The target was a phosphotyrosine protein phosphatase I domain-containing protein from leotiomyceta.

Target sequence: MTDSNNISVLFVCLGNICRSTMAEGVFRSLAKSNPRIGEVDSAGTGAYHTLDPPDYRTMATLRKHSITDYDHGARQVRGEDFHNFDYIFAMDHYNLRDLQRLQNKVNNKGPKSKANLMLFGEFGGKKQAEEVGDPYYGADNGFEVVFEQVSRFSRNFLDEVVNKKQ

Starting nanobody, numbered sequentially along its chain: EVQLQASGGGFVQPGGSLRLSCAASGSLSGVFAIGWFRQAPGKEREFVSAIIISRPGLSYYADSVKGRFTISRDNSKNTVYLQMNSLRAEDTATYYCAPRDRFSSSGEYSYWGQGTQVTVSS

A model of the two together, with the target as the first chain:
Amino acid sequence: MTDSNNISVLFVCLGNICRSTMAEGVFRSLAKSNPRIGEVDSAGTGAYHTLDPPDYRTMATLRKHSITDYDHGARQVRGEDFHNFDYIFAMDHYNLRDLQRLQNKVNNKGPKSKANLMLFGEFGGKKQAEEVGDPYYGADNGFEVVFEQVSRFSRNFLDEVVNKKQ
Amino acid sequence: EVQLQASGGGFVQPGGSLRLSCAASGSLSGVFAIGWFRQAPGKEREFVSAIIISRPGLSYYADSVKGRFTISRDNSKNTVYLQMNSLRAEDTATYYCAPRDRFSSSGEYSYWGQGTQVTVSS
């Protein structure tokens, strides 16, 4: 056994009920038997929905795509997350900005964060990083758009970062 | 309609341990989480810990108890436990367990019951 190769991943959006829970649910499903993936979790930059279950439309979308073993209680990102996770994936640039501010505060208070903080859409397979828009107030098909995006990003991350070293 | 019964409280010295039990009679169908709360005389009820029923091992803790308390579930006995270690005087309170329905209108825990008394004193 060489160095630890278990990669821990945190997905972050605003409320932790729609986008980040969809991403977590999809990623857990794709990585279910992957021995290189450690802790997988999600959180929000705001505290609007603390301990709420995922939005029912997120859960319905996951079930429609045969992901039925996922659940979550909403929580806010904490400073300790920057020491516990190898990757922290923001859904959009507002999330990223808030996380950058928190990471800077963490780095100023003590040991530096180990977390690689970026947009999840860096793994979109395109030249420019994609944002995952908030479907909360939009039409229901917005949840299918989020599902497609986070599925593609998850597969690309697994292929490019986790599984690339045969 | 689940009924929860908290038990396992008692008198313990500082630094000691207790294990509380929250036994469910009836189905946990529709229950999102089971939470532990506590209330000391003259104080408001405060959150201690919660476990998500549909995903074993997914649990949450108040900052004041993190690292000292562990919530767990025994599916075979339909019971949720709160293991309390390194107890301090400020942990003295009546402890309640309560269910949270997935679809409750306010997202609140309901049916607090009688609770179980924990007293930490030398």
């Amino acid at each position: 056994m060489t160095d630890s190769n278990n990669i821990s991943v945190l997905f972050v959006c605003l409320g932790n009920i729609c986008r980040s829970t969809m991403a977590e649910g999809v990623f857990r499903s794709l990585a279910k038997s992957n021995p290189r993936i450690g802790e997988v979790d999600s959180a929000g930059t705001g505290a609007y929905h603390t301990l709420d279950p995922p939005d029912y439309r997120t859960m319905a979308t996951l079930r429609k795509h045969s992901i039925t073993d996922y659940d979550h209680g909403a929580r806010q990102v904490r400073g300790e997350d920057f020491h516990n996770f190898d990757y922290i994936f923001a859904m959009d640039h507002y999330n990223l900005r808030d996380l950058q501010r928190l990471q800077n505060k963490v780095n100023n208070k003590g040991p530096k964060s180990k977390a690689n903080l970026m947009l999840f859409g860096e793994f979109g397979g395109k030249k420019q990083a994609e944002e995952v828009g908030d479907p909360y107030y939009g039409a229901d098909n917005g949840f299918e758009v989020v599902f497609e995006q986070v599925s593609r990003f998850s597969r690309n991350f697994l292929d490019e970062v986790v599984n690339k070293k045969q | 309609e689940v009924q929860l019964q908290a038990s396992g409280g008692g008198f313990v010295q500082p630094g000691g341990s207790l294990r509380l039990s929250c036994a469910a009679s009836g189905s946990l169908s529709g229950v999102f989480a089971i939470g532990w709360f506590r209330q000391a005389p003259g104080k408001e009820r405060e959150f201690v810990s919660a476990i998500i029923i549909s995903r074993p091992g997914l649990s949450y803790y108040a900052d004041s108890v993190k690292g000292r308390f562990t919530i767990s579930r025994d599916n075979s006995k339909n019971t949720v436990y709160l293991q309390m270690n390194s107890l301090r005087a400020e942990d003295t309170a009546t402890y309640y367990c309560a269910p949270r329905d997935r679809f409750s209108s306010s997202g609140e825990y309901s049916y607090w019951g009688q609770g179980t008394q924990v007293t930490v004193s030398s």

All structures and changes in binding described here were computed, and none was checked by experiment.

## Trial 1: position 54

Changing the binder's serine 54 to tyrosine sharply decreased predicted affinity relative to the starting design, the initial reference. In CDR2, Ser54 had hydrogen-bonded to the target's Asp71. Tyrosine also has a hydroxyl, but its ring probably held it too far out.

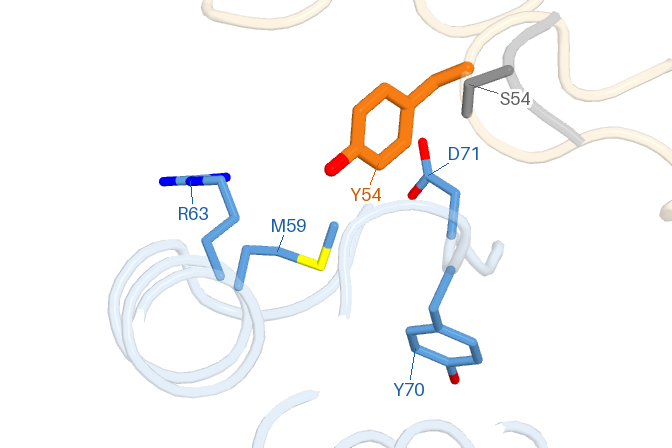
Serine 54 (gray) to tyrosine (orange), overlaid on the reference pose, with target Tyr70 and Asp71 (blue). Only one of the repeated predictions is pictured each time, with dashes for its possible hydrogen bonds; the description keeps to bonds found in a majority of the models.

## Trial 2: position 55

Arginine 55 to tyrosine underperformed in silico. This CDR2 arginine had formed a salt bridge with target Glu24 and a hydrogen bond to the Asp71 backbone. The variant could not be placed reliably, but a neutral ring would forfeit the charge pairing.

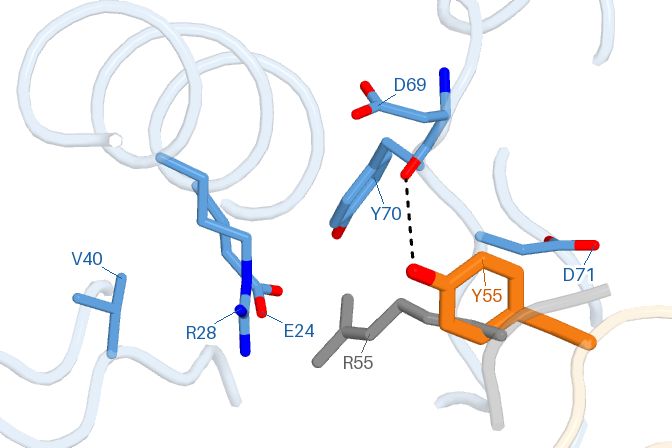
Arginine 55 to tyrosine, with target Glu24, Arg28 and Asp71.

## Trial 3: position 32

Phenylalanine 32 to tyrosine came out far behind in the prediction. The CDR1 ring had rested against target Asp52, Pro53, Asp71 and His72. Tyrosine adds only a hydroxyl, which may have been crowded or costly to bury there.

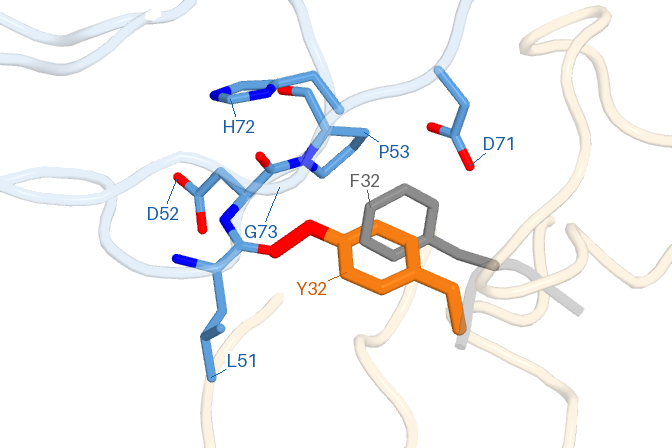
Phenylalanine 32 to tyrosine, with target Asp52, Pro53 and His72.

## Trial 4: positions 32, 54 and 102

Together, phenylalanine 32 to leucine, serine 54 to valine and arginine 102 to leucine were expected to hurt greatly. All three original residues had touched target Asp71, with Arg102 of CDR3 forming a salt bridge. Hydrocarbon replacements offered that carboxylate no polar partner, though no single substitution could be blamed.

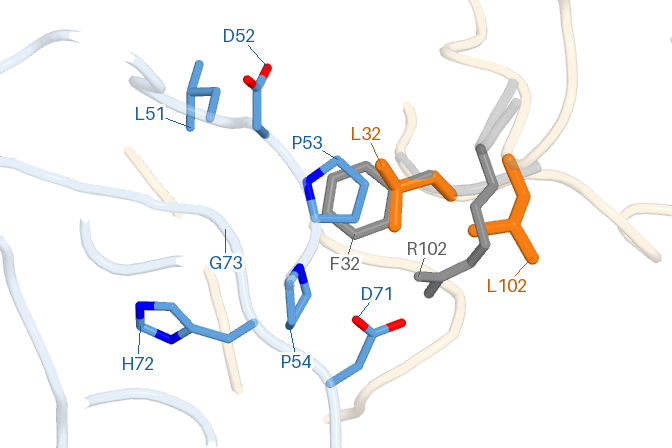
Phenylalanine 32 and arginine 102 to leucine, overlaid on the reference pose, with target Pro53 and Asp71.

## Trial 5: positions 32, 55 and 102

With phenylalanine 32 to leucine, arginine 55 to phenylalanine and arginine 102 to leucine, the nanobody was much less likely to bind, by the model. The arginines had paired with target Glu24 and Asp71, and extra hydrophobic surface was presumably a poor trade beside those acids.

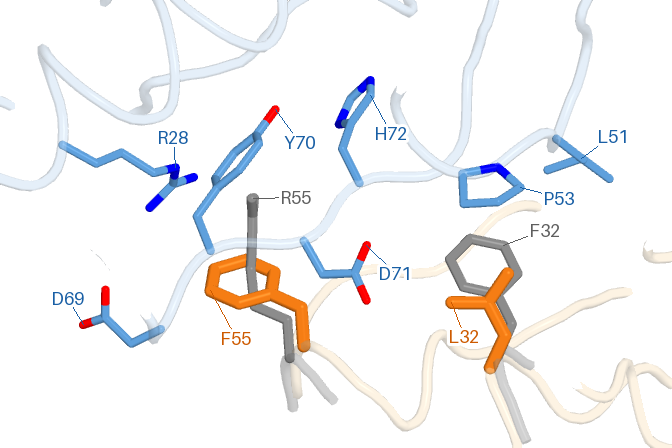
Arginine 55 to phenylalanine and phenylalanine 32 to leucine, overlaid on the reference pose, with target Pro53 and Asp71.

## Trial 6: position 55

Predicted affinity decreased with arginine 55 to tryptophan. No dependable binding geometry emerged. An indole can donate a hydrogen bond, but like tyrosine it lacks the charge that had complemented target Glu24.

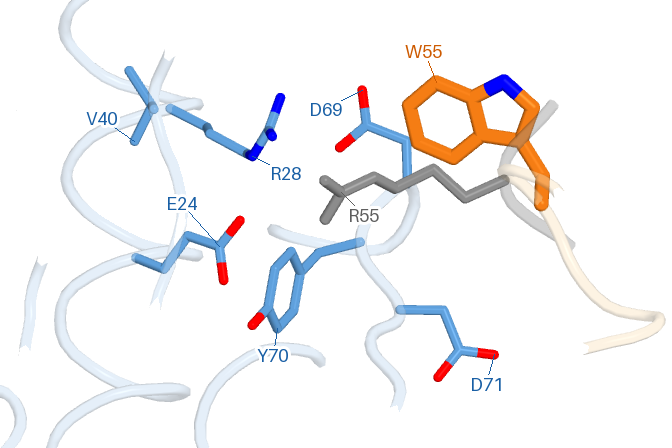
Arginine 55 to tryptophan, with target Glu24, Arg28 and Asp71.

## Trial 7: position 109

Tyrosine 109 to phenylalanine outperformed the reference in silico. In CDR3, Tyr109 had made no consistent contact, whereas Phe109 lay against target Leu51. Dropping the hydroxyl plausibly suited the ring to this nonpolar neighbor. The variant became the reference.

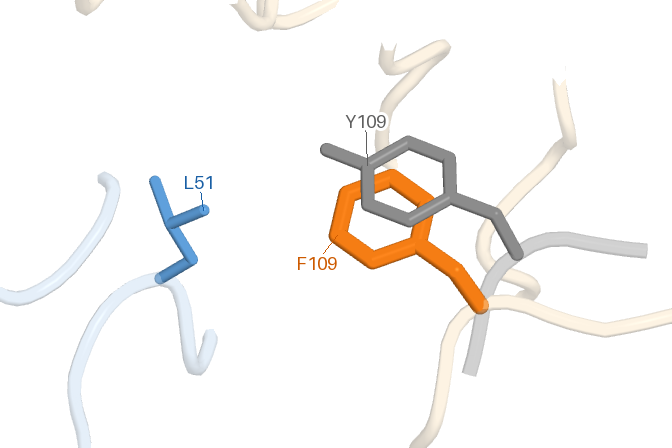
Tyrosine 109 to phenylalanine, with target Leu51.

## Trial 8: positions 32, 55 and 100

Combining phenylalanine 32 to isoleucine, arginine 55 to asparagine and arginine 100 to histidine greatly decreased predicted affinity. Arg100 in CDR3 had formed a salt bridge with target Asp52 and a hydrogen bond to the Leu51 backbone. Shorter and mostly neutral, histidine probably could not replace it, though the other substitutions may have mattered as much.

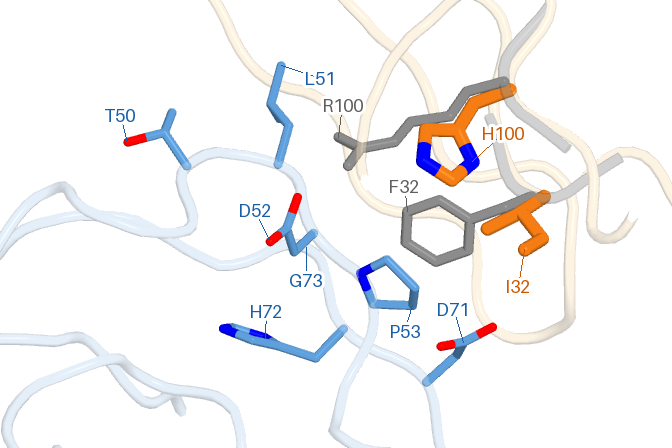
Phenylalanine 32 to isoleucine and arginine 100 to histidine, overlaid on the reference pose, with target Leu51 and Asp52.

## Trial 9: positions 32, 55 and 58

Phenylalanine 32 to arginine, arginine 55 to phenylalanine and leucine 58 to isoleucine underperformed badly in silico. Leu58 in CDR2 had only grazed target Asp71, His72 and Gly73. The likelier cost was putting a charge where a ring had fitted and a ring where a charge had paired.

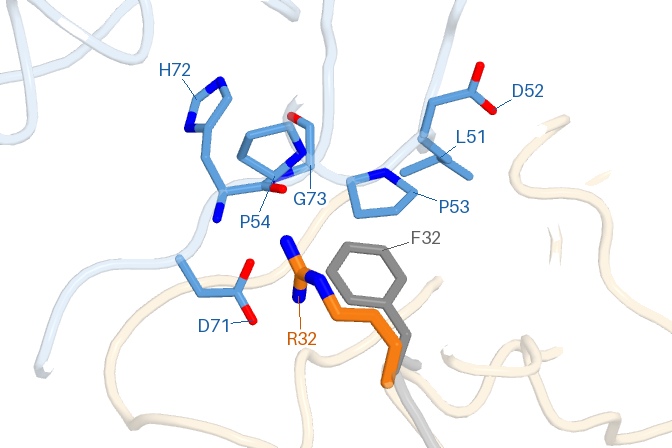
Phenylalanine 32 to arginine, overlaid on the reference pose, with target Pro53 and His72.

## Trial 10: positions 55, 58 and 107

The prediction put arginine 55 to serine, leucine 58 to isoleucine and glycine 107 to threonine far behind. Serine could not reproduce the salt bridge to target Glu24. Threonine may also have crowded CDR3 where Gly107 had brushed target Asp52.

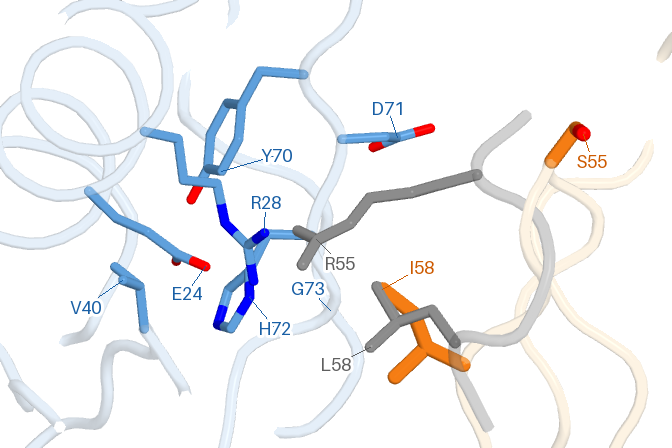
Arginine 55 to serine and leucine 58 to isoleucine, with target Glu24 and His72.

## Trial 11: positions 57, 58 and 103

Glycine 57 to aspartate, leucine 58 to arginine and phenylalanine 103 to serine greatly increased predicted affinity. Where leucine had made only glancing contact, Arg58 formed a salt bridge with target Asp41 and lay against Gly73 and Arg75, despite the positive charges of Arg75 and Arg78. Asp57, unlike the glycine, lightly touched target Arg28, while position 103 in CDR3 made no lasting contact before or after.

Elsewhere, binder Arg55 gained a salt bridge to target Asp41 and a hydrogen bond to His72, and binder Ile52 met target Gly73. The binder's Tyr60 and Arg100 lost their packing against target Arg75 and Asp52, respectively. Engaging Asp41 was a plausible source of the gain, but no substitution was tested alone. All three passed into the new reference.

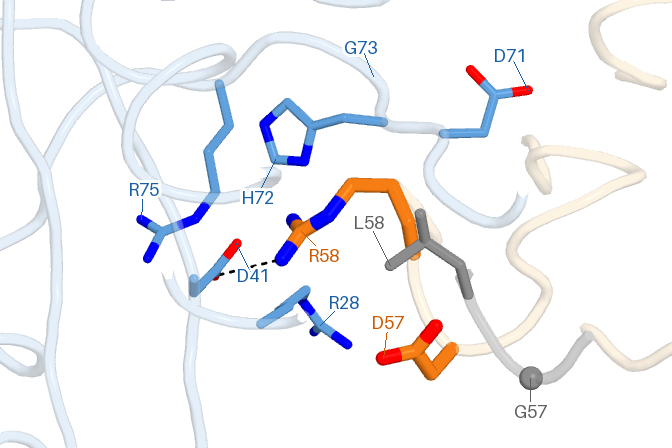
Leucine 58 to arginine and glycine 57 to aspartate, with target Arg28, Asp41 and Arg75.

## Trial 12: position 102

Arginine 102 to alanine was expected to hurt severely. Arg102 had leaned on target Pro53 while pairing with Asp71. A methyl group has neither the reach nor the charge, suggesting that this side chain was an anchor.

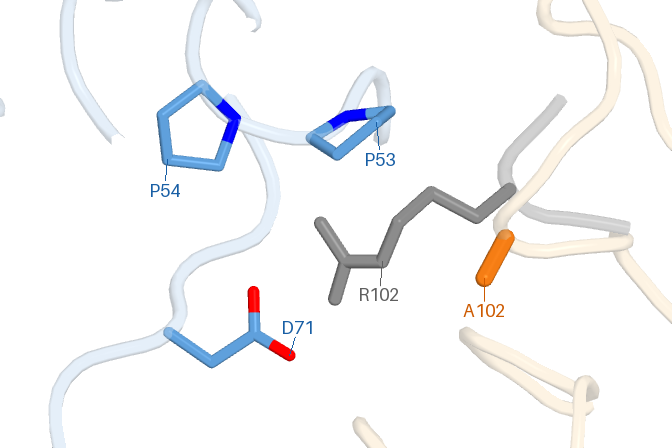
Arginine 102 to alanine, with target Pro53, Pro54 and Asp71.

## Trial 13: position 102

Arginine 102 to tryptophan made binding far less likely, by the model. Aromatic rings often stack well on prolines, but any such benefit at target Pro53 apparently could not replace the salt bridge to Asp71.

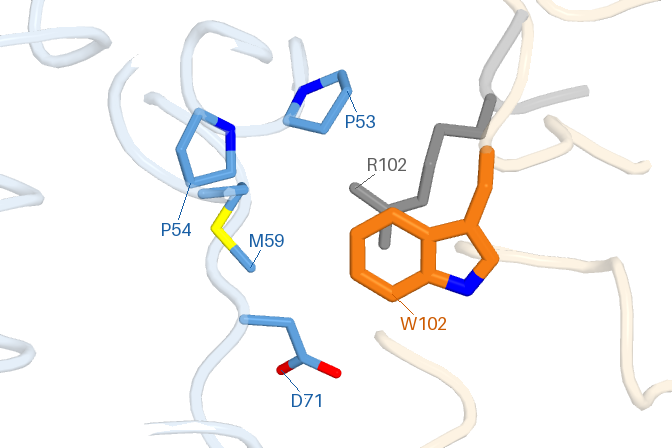
Arginine 102 to tryptophan, with target Pro53, Met59 and Asp71.

## Trial 14: positions 32, 102 and 109

Phenylalanine 32 to tyrosine, arginine 102 to leucine and phenylalanine 109 to alanine came out far behind in the prediction. The first had already fared poorly alone. The others removed the charge facing target Asp71 and the ring against Leu51, so each could have contributed.

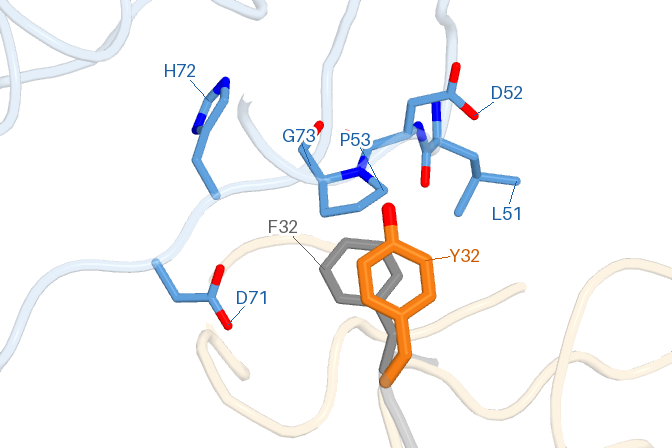
Phenylalanine 32 to tyrosine, overlaid on the reference pose, with target Asp52, Pro53 and His72.

## Trial 15: positions 32, 55 and 58

After phenylalanine 32 to methionine, arginine 55 to leucine and arginine 58 to glutamate, predicted affinity decreased steeply. Both arginines had paired with target Asp41, which glutamate would probably repel. Flexible methionine may also have fitted target Pro53 and His72 less well than the ring.

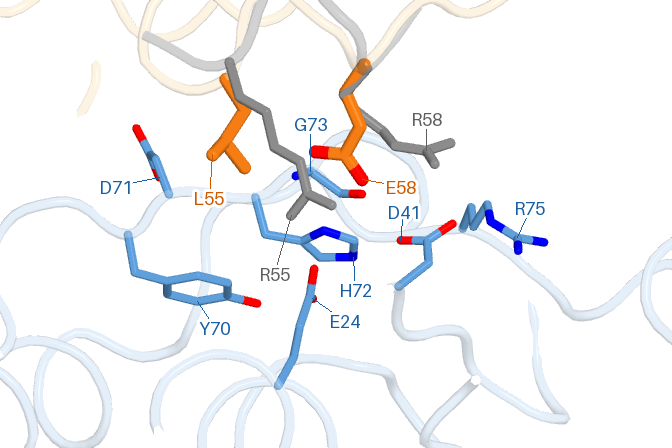
Arginine 55 to leucine and arginine 58 to glutamate, overlaid on the reference pose, with target Glu24 and Asp41.

## Trial 16: position 100

Arginine 100 to phenylalanine underperformed by a wide margin in silico. The ring could supply neither the salt bridge to target Asp52 nor a side-chain hydrogen bond to the Leu51 backbone, so this position seemed to need polar chemistry despite the adjacent leucine.

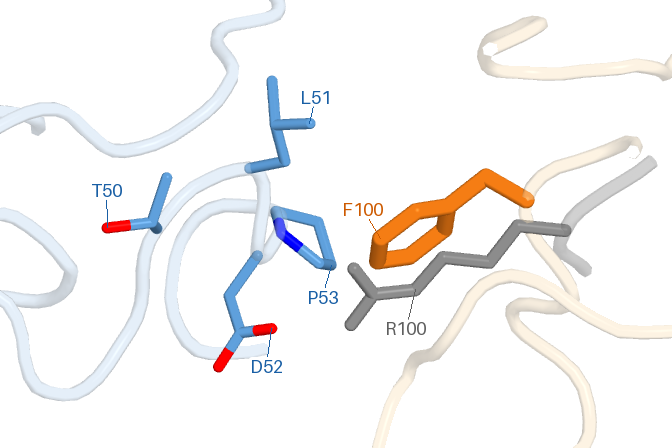
Arginine 100 to phenylalanine, with target Leu51 and Asp52.

## Trial 17: position 55

Arginine 55 to lysine was expected to hurt. Lys55 rested against target Asp69, giving up Glu24, Asp41, Asp71 and His72. Binder Arg58 took over the bonds to Glu24 and the Asp71 backbone, while binder Ile52 lost touch with target Gly73. Charge alone appeared insufficient, perhaps because arginine's broad guanidinium group can bridge partners that lysine's amine cannot.

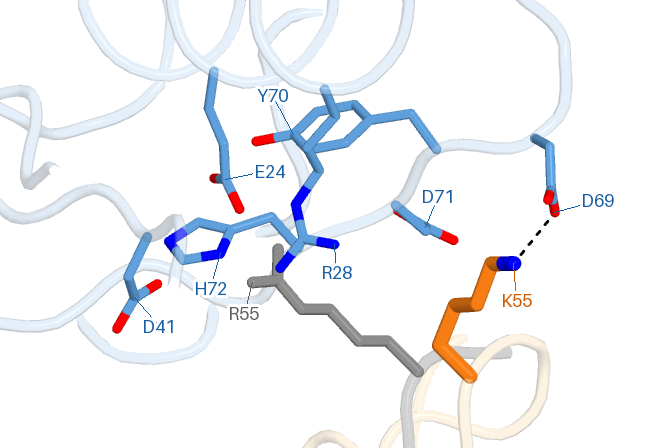
Arginine 55 to lysine, with target Glu24, Asp41 and Asp69.

## Trial 18: positions 32, 52 and 102

Phenylalanine 32 to leucine, isoleucine 52 to tyrosine and arginine 102 to histidine left the nanobody much less likely to bind, by the model. Ile52 in CDR2 had sat against target Gly73, where tyrosine may have been too bulky. With no reliable placement, this could not be separated from losing the binder's Phe32 ring and Arg102 charge.

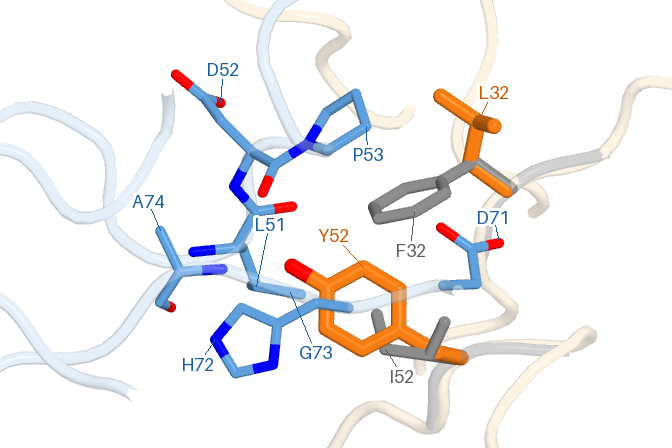
Phenylalanine 32 to leucine and isoleucine 52 to tyrosine, overlaid on the reference pose, with target His72 and Gly73.

## The resulting design

The trial 11 design was best overall, carrying tyrosine 109 to phenylalanine, glycine 57 to aspartate, leucine 58 to arginine and phenylalanine 103 to serine. It came out far ahead of the start in the prediction, with moderate confidence in its interface.

Final sequence: EVQLQASGGGFVQPGGSLRLSCAASGSLSGVFAIGWFRQAPGKEREFVSAIIISRPDRSYYADSVKGRFTISRDNSKNTVYLQMNSLRAEDTATYYCAPRDRSSSSGEFSYWGQGTQVTVSS

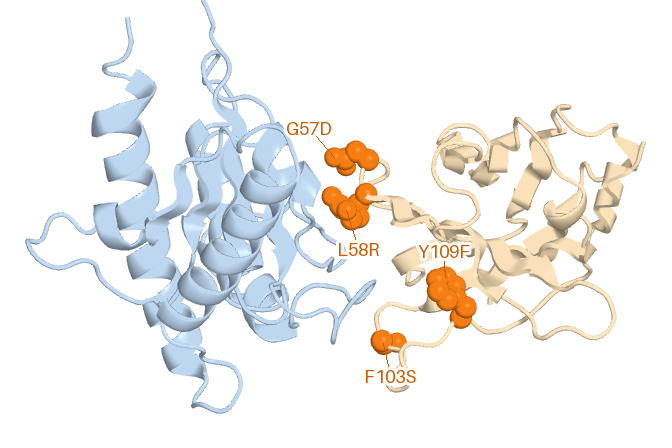
The final complex, with the target pale blue, the binder pale orange and the substituted side chains as orange spheres.

The predictions favored arginines facing the target's acids: binder Arg55 at Glu24 and Asp41, Arg100 at Asp52, and Arg102 at Asp71. Binder Arg58, also at Asp41, was favored as part of a combination. They also favored phenylalanine at binder position 32, against target Pro53 and His72, and at 109, against Leu51, with a small hydrogen-bonding residue at 54. The binder's Phe47, Ala50 and Tyr60 also met Leu51, and its Lys66 paired with target Glu80, but these were never varied.

The models argued against trading those arginines for neutral side chains, using lysine at 55, placing a bulky ring at 54, or having a hydroxyl on the ring at 32 or 109.